Side-chain changes in a nanobody against an Exo70 protein

The target, an exocyst subunit Exo70 family protein from the IRL clade, or possibly one domain of it: MNYQRNSWNKVLEFMKLDNNASMQPNEEANSMKDKLKSFNKLFGKICRVQSSWFIVDKHLKREIITSIVKLLLPAYAKFIRRFQRVLQFGKNADKYIKYEMEDIATGLDDLFQGSSKSD

The starting nanobody: QVQLVESGGGLVQAGDSLRLSCAASGRTSSLKLMAWFRQAPGKEREFVAAINLSDGSTYYADSVRGRFTISKDNAKNTVNLRMNSLKSEDTAIYYCAALSFSLRTPEFMIYAAQYWGQGTQVTVSS

Backbone model:
Amino acid sequence: MNYQRNSWNKVLEFMKLDNNASMQPNEEANSMKDKLKSFNKLFGKICRVQSSWFIVDKHLKREIITSIVKLLLPAYAKFIRRFQRVLQFGKNADKYIKYEMEDIATGLDDLFQGSSKSD
Amino acid sequence: QVQLVESGGGLVQAGDSLRLSCAASGRTSSLKLMAWFRQAPGKEREFVAAINLSDGSTYYADSVRGRFTISKDNAKNTVNLRMNSLKSEDTAIYYCAALSFSLRTPEFMIYAAQYWGQGTQVTVSS
């Protein structure tokens, strides 16, 4: 399945947590802000594009979406939890968090439905 | 904050019926979707049934369709699972789960559910 591999792999890569062995708290915070900013742009773009695609085979569609959901939802939840901890010194984490878990879950649930509308 | 408590599990014979209940307490007015999952020894947790609390729509795994019925009791904030024609393969810990939003595909709740109960054991002997 080549059609989504690069796009979703990049999205998932932004949600990977650093090993943080040598990173100072403010460096980690800035790194996570950059990752979240990149995630917000790419996730939004992919969801807009791929919600307009249509996969006729319902079983194949389900398998593809499940493979993405299984990886991304836990990764996003972990990232946001760590992000909120790291930024609690500044109390500004919420202004960088564009998507709630609901938005991630429903965006993935909407992939490949053949929607003609963006937004 | 929402708390989920399952009840009604037990040891039964193949062919028997059993009713599980999931009582929700706390800020329950925000809940939109509730579901049952189960986990047999050595297996991953799997979807059983779900109910959309807004419109009453129900969803079932193929393995239980026609045998299990999910329903809600609005007055008590309780979701029930009536299990008929039980088989040994239904043996598992049954978990209640809840979300504050709806999904087209309730099976995805296992990755997104905000609230989980501690589980209730159902054992079906042959």
């Amino acid at each position: 399945m080549n059609y989504q591999r690069n796009s979703w792999n990049k999205v998932l890569e932004f949600m990977k947590l650093d090993n943080n062995a040598s990173m100072q708290p403010n460096e980690e915070a800035n790194s996570m802000k950059d990752k979240l900013k990149s995630f917000n742009k790419l996730f939004g773009k992919i969801c807009r594009v791929q919600s307009s695609w249509f996969i006729v085979d319902k079983h194949l569609k389900r398998e593809i979406i499940t493979s993405i959901v299984k990886l991304l939802l836990p990764a996003y939840a972990k990232f946001i939890r760590r992000f909120q901890r790291v930024l609690q010194f500044g109390k500004n984490a919420d202004k960088y968090i564009k998507y709630e878990m609901e938005d991630i879950a429903t965006g993935l649930d909407d992939l490949f439905q053949g929607s003609s509308k963006s937004d | 904050q929402v708390q989920l408590v399952e009840s009604g599990g037990g040891l039964v014979q193949a062919g028997d019926s059993l009713r599980l209940s999931c009582a929700a307490s706390g800020r329950t007015s925000s809940l939109k979707l509730m579901a049952w999952f189960r986990q047999a020894p050595g297996k991953e947790r799997e979807f059983v049934a779900a109910i959309n609390l807004s419109d009453g729509s129900t969803y079932y795994a193929d393995s239980v369709r026609g045998r299990f019925t999910i329903s809600k009791d609005n007055a008590k904030n309780t979701v029930n699972l009536r299990m008929n024609s039980l088989k040994s393969e239904d043996t598992a810990i049954y978990y209640c789960a809840a979300l504050s939003f709806s999904l087209r595909t309730p099976e995805f709740m296992i990755y997104a559910a905000q609230y989980w109960g501690q589980g209730t054991q159902v054992t079906v002997s042959s």

The site was helical, with a greasy patch around the target's Ile65, Val69 and Ala105 and charged residues at its edges. The binder met it through CDR3. Numbering ran sequentially along each chain, without an antibody scheme. All structures and outcomes here were computed, and none was tested experimentally. Each variant was compared with the template, the best design up to then.

The first variant had leucine in place of Phe101, which touched the target's Glu102 and Ala105, and isoleucine in place of Tyr111, which lay against its Val69 and Lys70. The complex was predicted to be less stable. The pose shifted, Leu101 only grazed the target, and the binder's Phe108 left target Thr66 and Val69, although Ile111 reached both. The smaller side chains perhaps seated the loop less well.

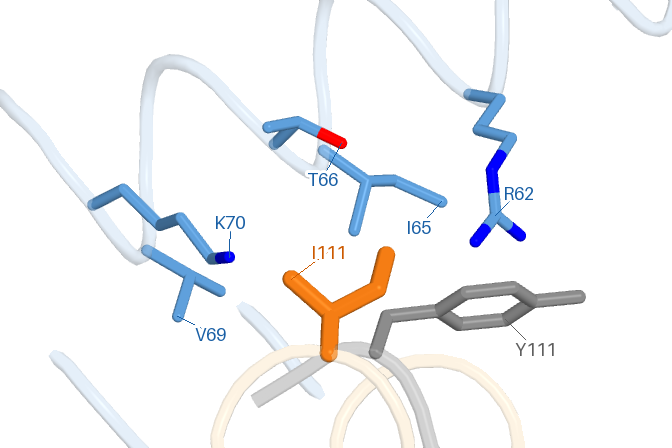
Isoleucine (orange) in place of Tyr111 (gray), with target Thr66, Val69 and Lys70 (blue). Each close-up shows one of several predicted models, with close polar atoms joined by dashes; the text goes by what most predictions agree on, which may be fewer bonds.

Next came proline in place of Glu107, which formed a salt bridge with target Arg62, and glutamine in place of Tyr111. This was a far weaker predicted hit, with no reliable pose. Losing a charge pair and an aromatic ring together may have been too much.

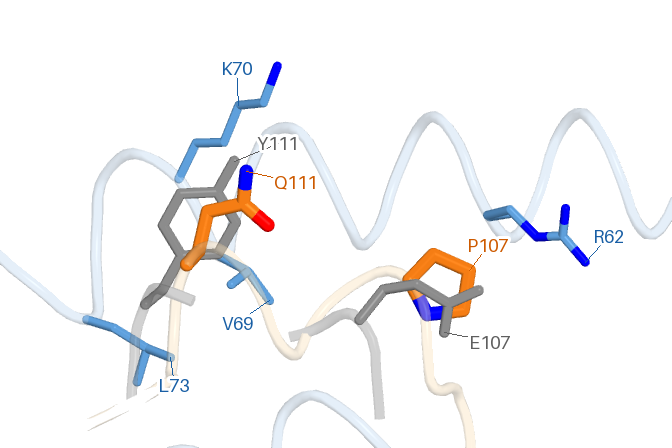
Pro107 and Gln111, with target Arg62, Val69 and Lys70.

Another variant put aspartate in place of Ser102, which brushed target Thr106, and tryptophan in place of Glu107, the partner of Arg62. The model suggested diminished binding. Asp102 still only brushed the target, while Trp107 rested against Arg62, apparently a poor substitute for an opposite charge.

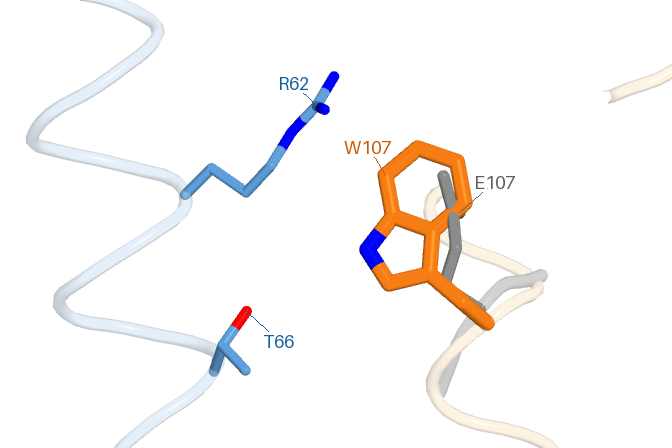
Trp107, with target Arg62 and Thr66.

Valine in place of Phe101, the ring beside target Glu102 and Ala105, was tried alone. The modelled complex was less stable. Valine touched target Met101 instead, and the binder's Thr105 lost a hydrogen bond to target Asp109. A short, branched side chain probably could not cover the same surface.

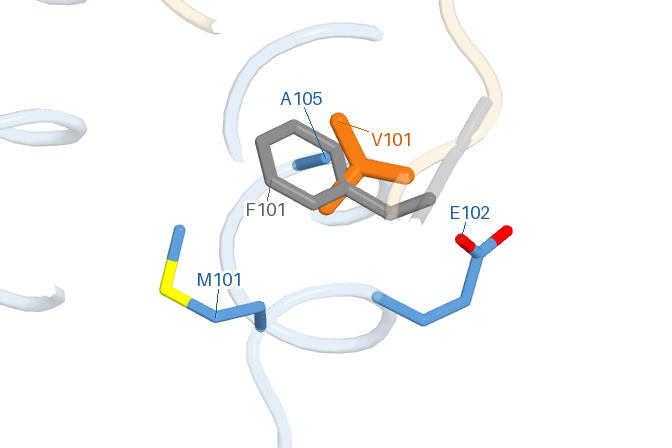
Val101, with target Met101, Glu102 and Ala105.

Methionine in place of Phe101 was then paired with tryptophan in place of Arg104, which had a backbone hydrogen bond to target Asp109 and a salt bridge to Asp110. The predicted hit was far weaker, and no trustworthy pose emerged. Losing either the ring or the positive charge could have been responsible.

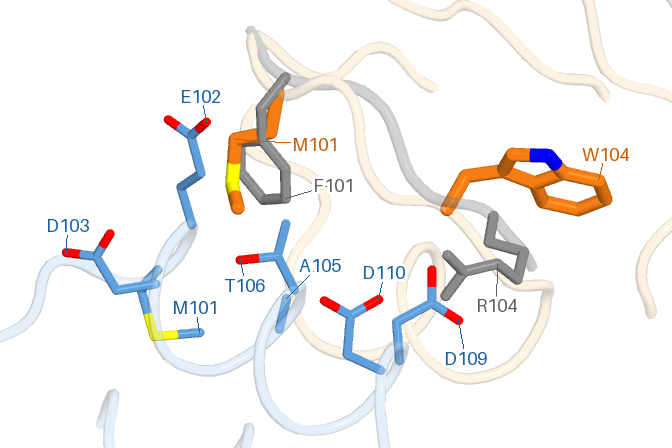
Met101 and Trp104, with target Glu102, Ala105, Asp109 and Asp110.

The following variant had lysine in place of that same Arg104 and tryptophan in place of Phe108, which touched target Ile65, Thr66, Val69 and Asp109. According to the model, this likely enhanced binding, and it became the template. Lysine kept the bridge to Asp110, while tryptophan gave up Thr66 and reached target Ala105 and Leu108. The larger ring plausibly filled the greasy patch better, though neither replacement was tested alone.

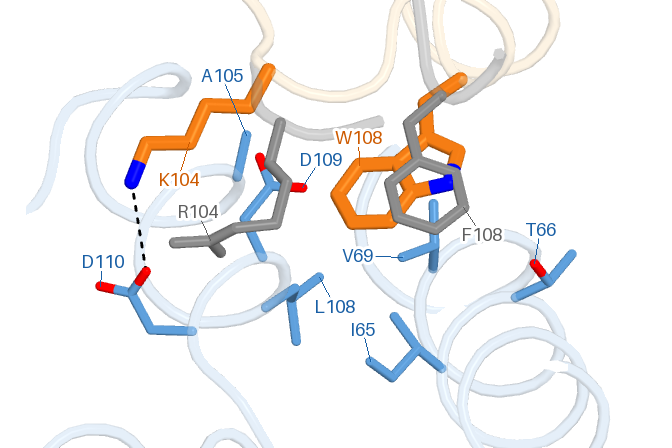
Lys104 and Trp108, with target Val69, Ala105, Leu108 and Asp110.

Glutamate in place of that Trp108 came with methionine in place of Tyr111, which now touched target Val69, Lys70 and Pro74. The complex was predicted to be far less stable and had no dependable pose. An acid would be ill suited to a nonpolar patch bordered by the target's Asp109.

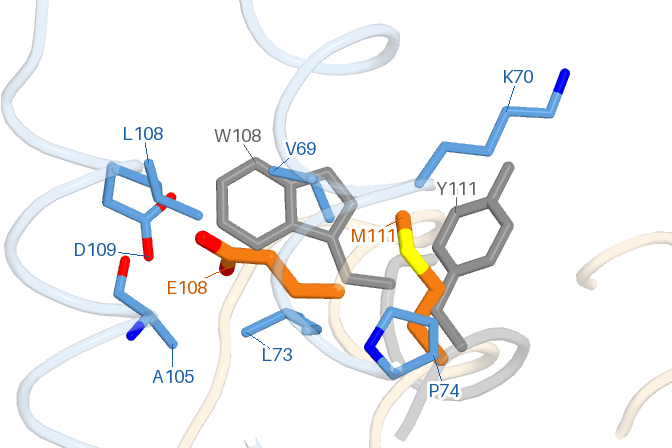
Glu108 and Met111, with target Val69, Pro74, Leu108 and Asp109.

Then came lysine in place of Phe101, by now against target Met101 and Glu102, and arginine in place of Tyr111. This was a much weaker predicted hit, which the model could not place with confidence. Flexible, charged chains presumably could not pack as the rings had, and arginine may have been repelled by target Lys70.

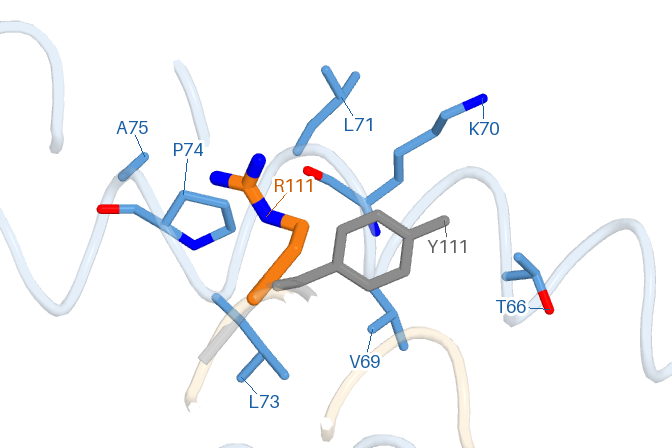
Arg111, with target Val69, Lys70 and Pro74.

The next variant put tyrosine in place of Lys104, the partner of target Asp110, and asparagine in place of Thr105, which was hydrogen bonded to target Asp109. The model pointed to greatly diminished binding. The pose shifted, with Tyr104 skimming target Glu102 and Asn105 making no lasting contact. The loop seemed to have lost its hold on the acidic edge.

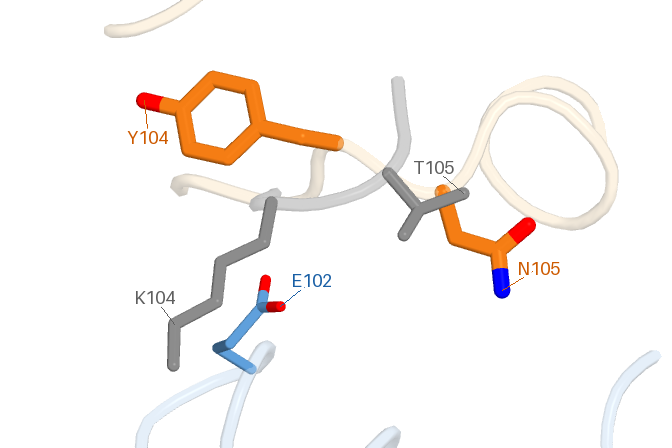
Tyr104 and Asn105, with target Glu102.

Tyrosine in place of Phe101, beside target Met101 and Glu102, was combined with isoleucine in place of Leu103, which grazed target Ala105. The modelled complex was about equally stable, and the template stayed. Tyrosine kept the same neighbours and isoleucine settled against Ala105, suggesting that another aromatic ring could serve at binder position 101.

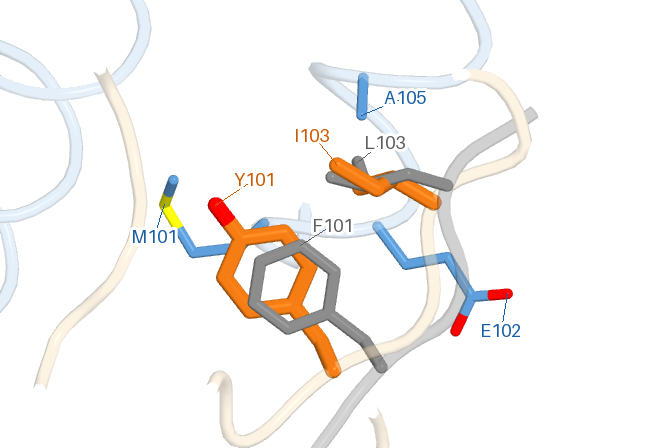
Tyr101 and Ile103, with target Met101, Glu102 and Ala105.

Isoleucine in place of Glu107, still paired with target Arg62, came with arginine in place of Tyr111, on target Val69, Lys70 and Pro74. The predicted hit was far weaker, and the binder took a different pose. Ile107 found no stable contact, while Arg111 bridged to target Asp109 but sat near the like charge of Arg62. The new bridge apparently could not make up for what was lost.

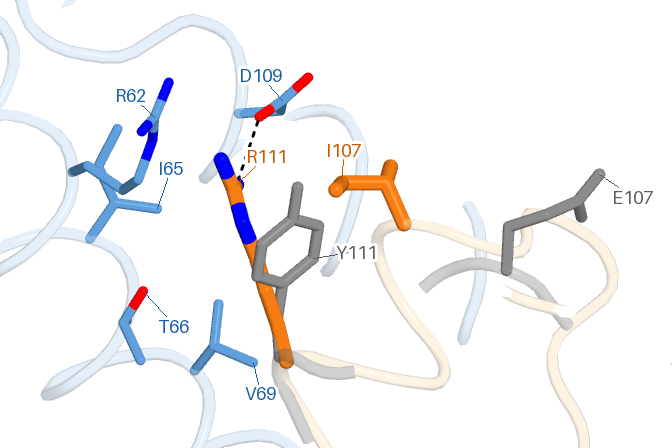
Ile107 and Arg111, with target Arg62, Val69 and Asp109.

Next were arginine in place of Ser102, which lightly touched target Glu102, and glutamate in place of Gln114, which had no regular contact. By the model's account this likely enhanced binding, and both replacements entered the template. Arg102 formed a salt bridge with target Glu102, and the binder's Ala112 reached target Leu73, while Glu114 stayed free. The charge pair may have helped, but its share was not isolated.

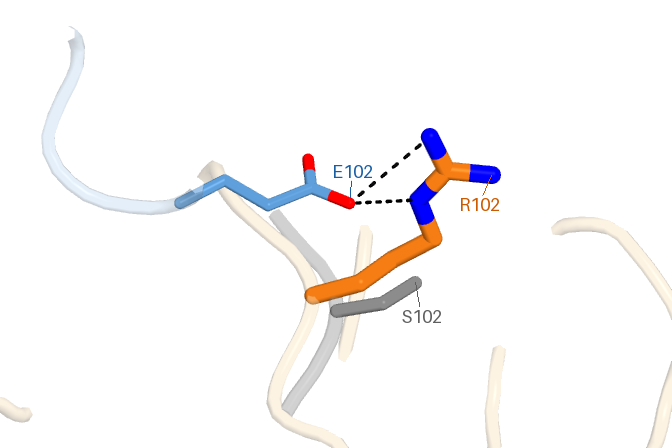
Arg102, with target Glu102.

Tyrosine in place of Trp108 was tried alone, where the tryptophan spanned target Ile65, Val69, Leu73, Ala105, Leu108 and Asp109. The complex was predicted to be far less stable. Tyrosine kept only Ile65 and Val69. Since phenylalanine had worked here earlier, the polar hydroxyl may have mattered as well as the smaller ring.

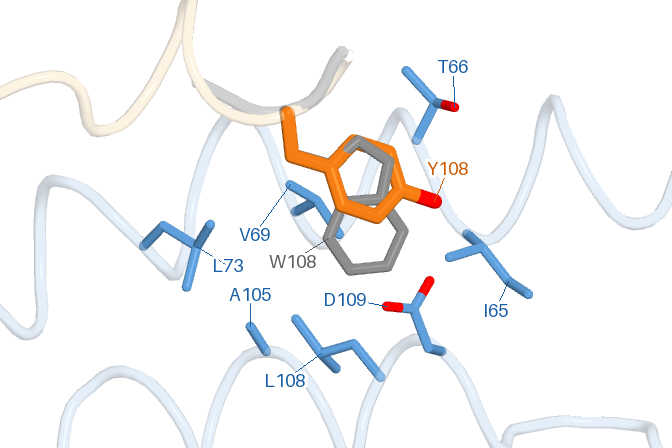
Tyr108, with target Ile65, Val69, Ala105 and Leu108.

Isoleucine in place of Phe101, on target Met101 and Glu102, was paired with proline in place of Thr105, the hydrogen-bond partner of target Asp109. This was a much weaker predicted hit. Isoleucine held only target Met101, and proline touched target Ala105 but had no donor to offer Asp109. Either loss might have loosened the loop.

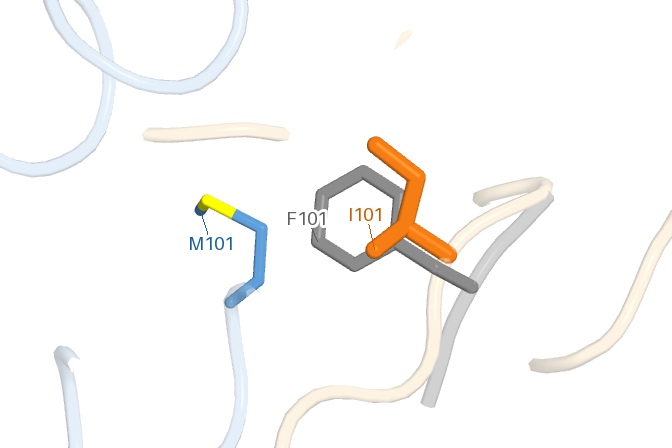
Ile101, with target Met101.

Proline in place of Leu103 changed a residue that only skimmed target Ala105. The model indicated enhanced binding, and this became the template. Proline made no persistent contact and the Arg102 salt bridge disappeared, but the binder's Gln1 reached target Arg81 and Phe89. Proline may have favoured a useful loop shape, though the contacts did not clearly explain the gain.

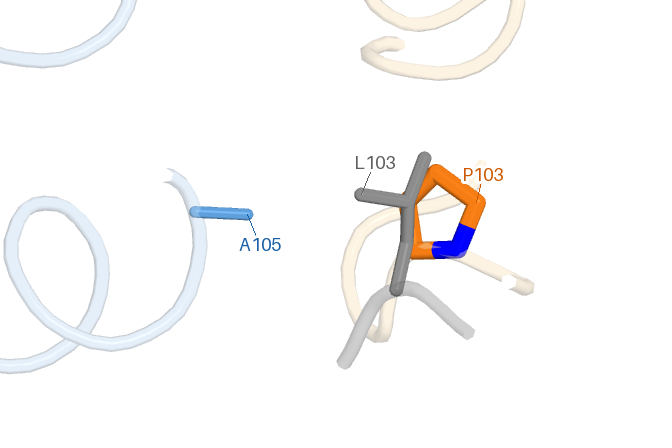
Pro103, with target Ala105.

That variant was the best overall, predicted to be far better than the start and with a confidently modelled interface. It carried Arg102, Pro103, Lys104, Trp108 and Glu114, the last now touching target Ala77, Met101 and Arg81.

Its sequence: QVQLVESGGGLVQAGDSLRLSCAASGRTSSLKLMAWFRQAPGKEREFVAAINLSDGSTYYADSVRGRFTISKDNAKNTVNLRMNSLKSEDTAIYYCAALSFRPKTPEWMIYAAEYWGQGTQVTVSS

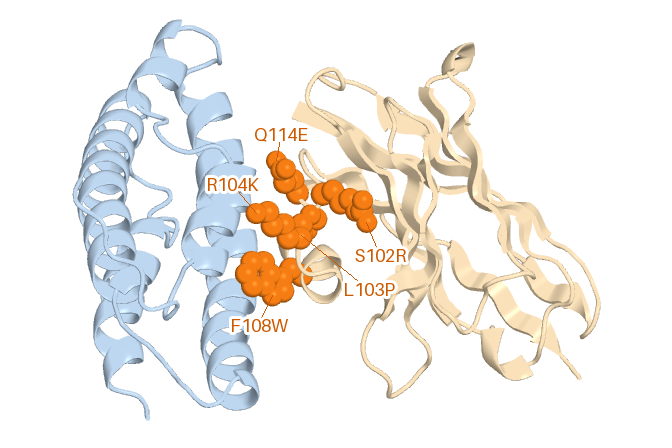
The final complex, with the target pale blue, the binder pale orange and the changed side chains as orange spheres.

The predictions favoured an aromatic core in CDR3: tryptophan at binder position 108 over target Ile65, Val69, Ala105 and Leu108, and phenylalanine or tyrosine at 101 beside target Met101 and Glu102. They also favoured keeping the binder's Tyr111 against target Val69 and Lys70, and its Glu107 opposite target Arg62, though these were only changed in pairs. Proline suited binder position 103. A positive charge at 104 and threonine at 105 looked worth retaining, although neither was a main contact in the final model. The choices to avoid, by these predictions, were non-aromatic side chains at 101 or 111, tyrosine or an acid at 108, and loss of the negative charge at 107.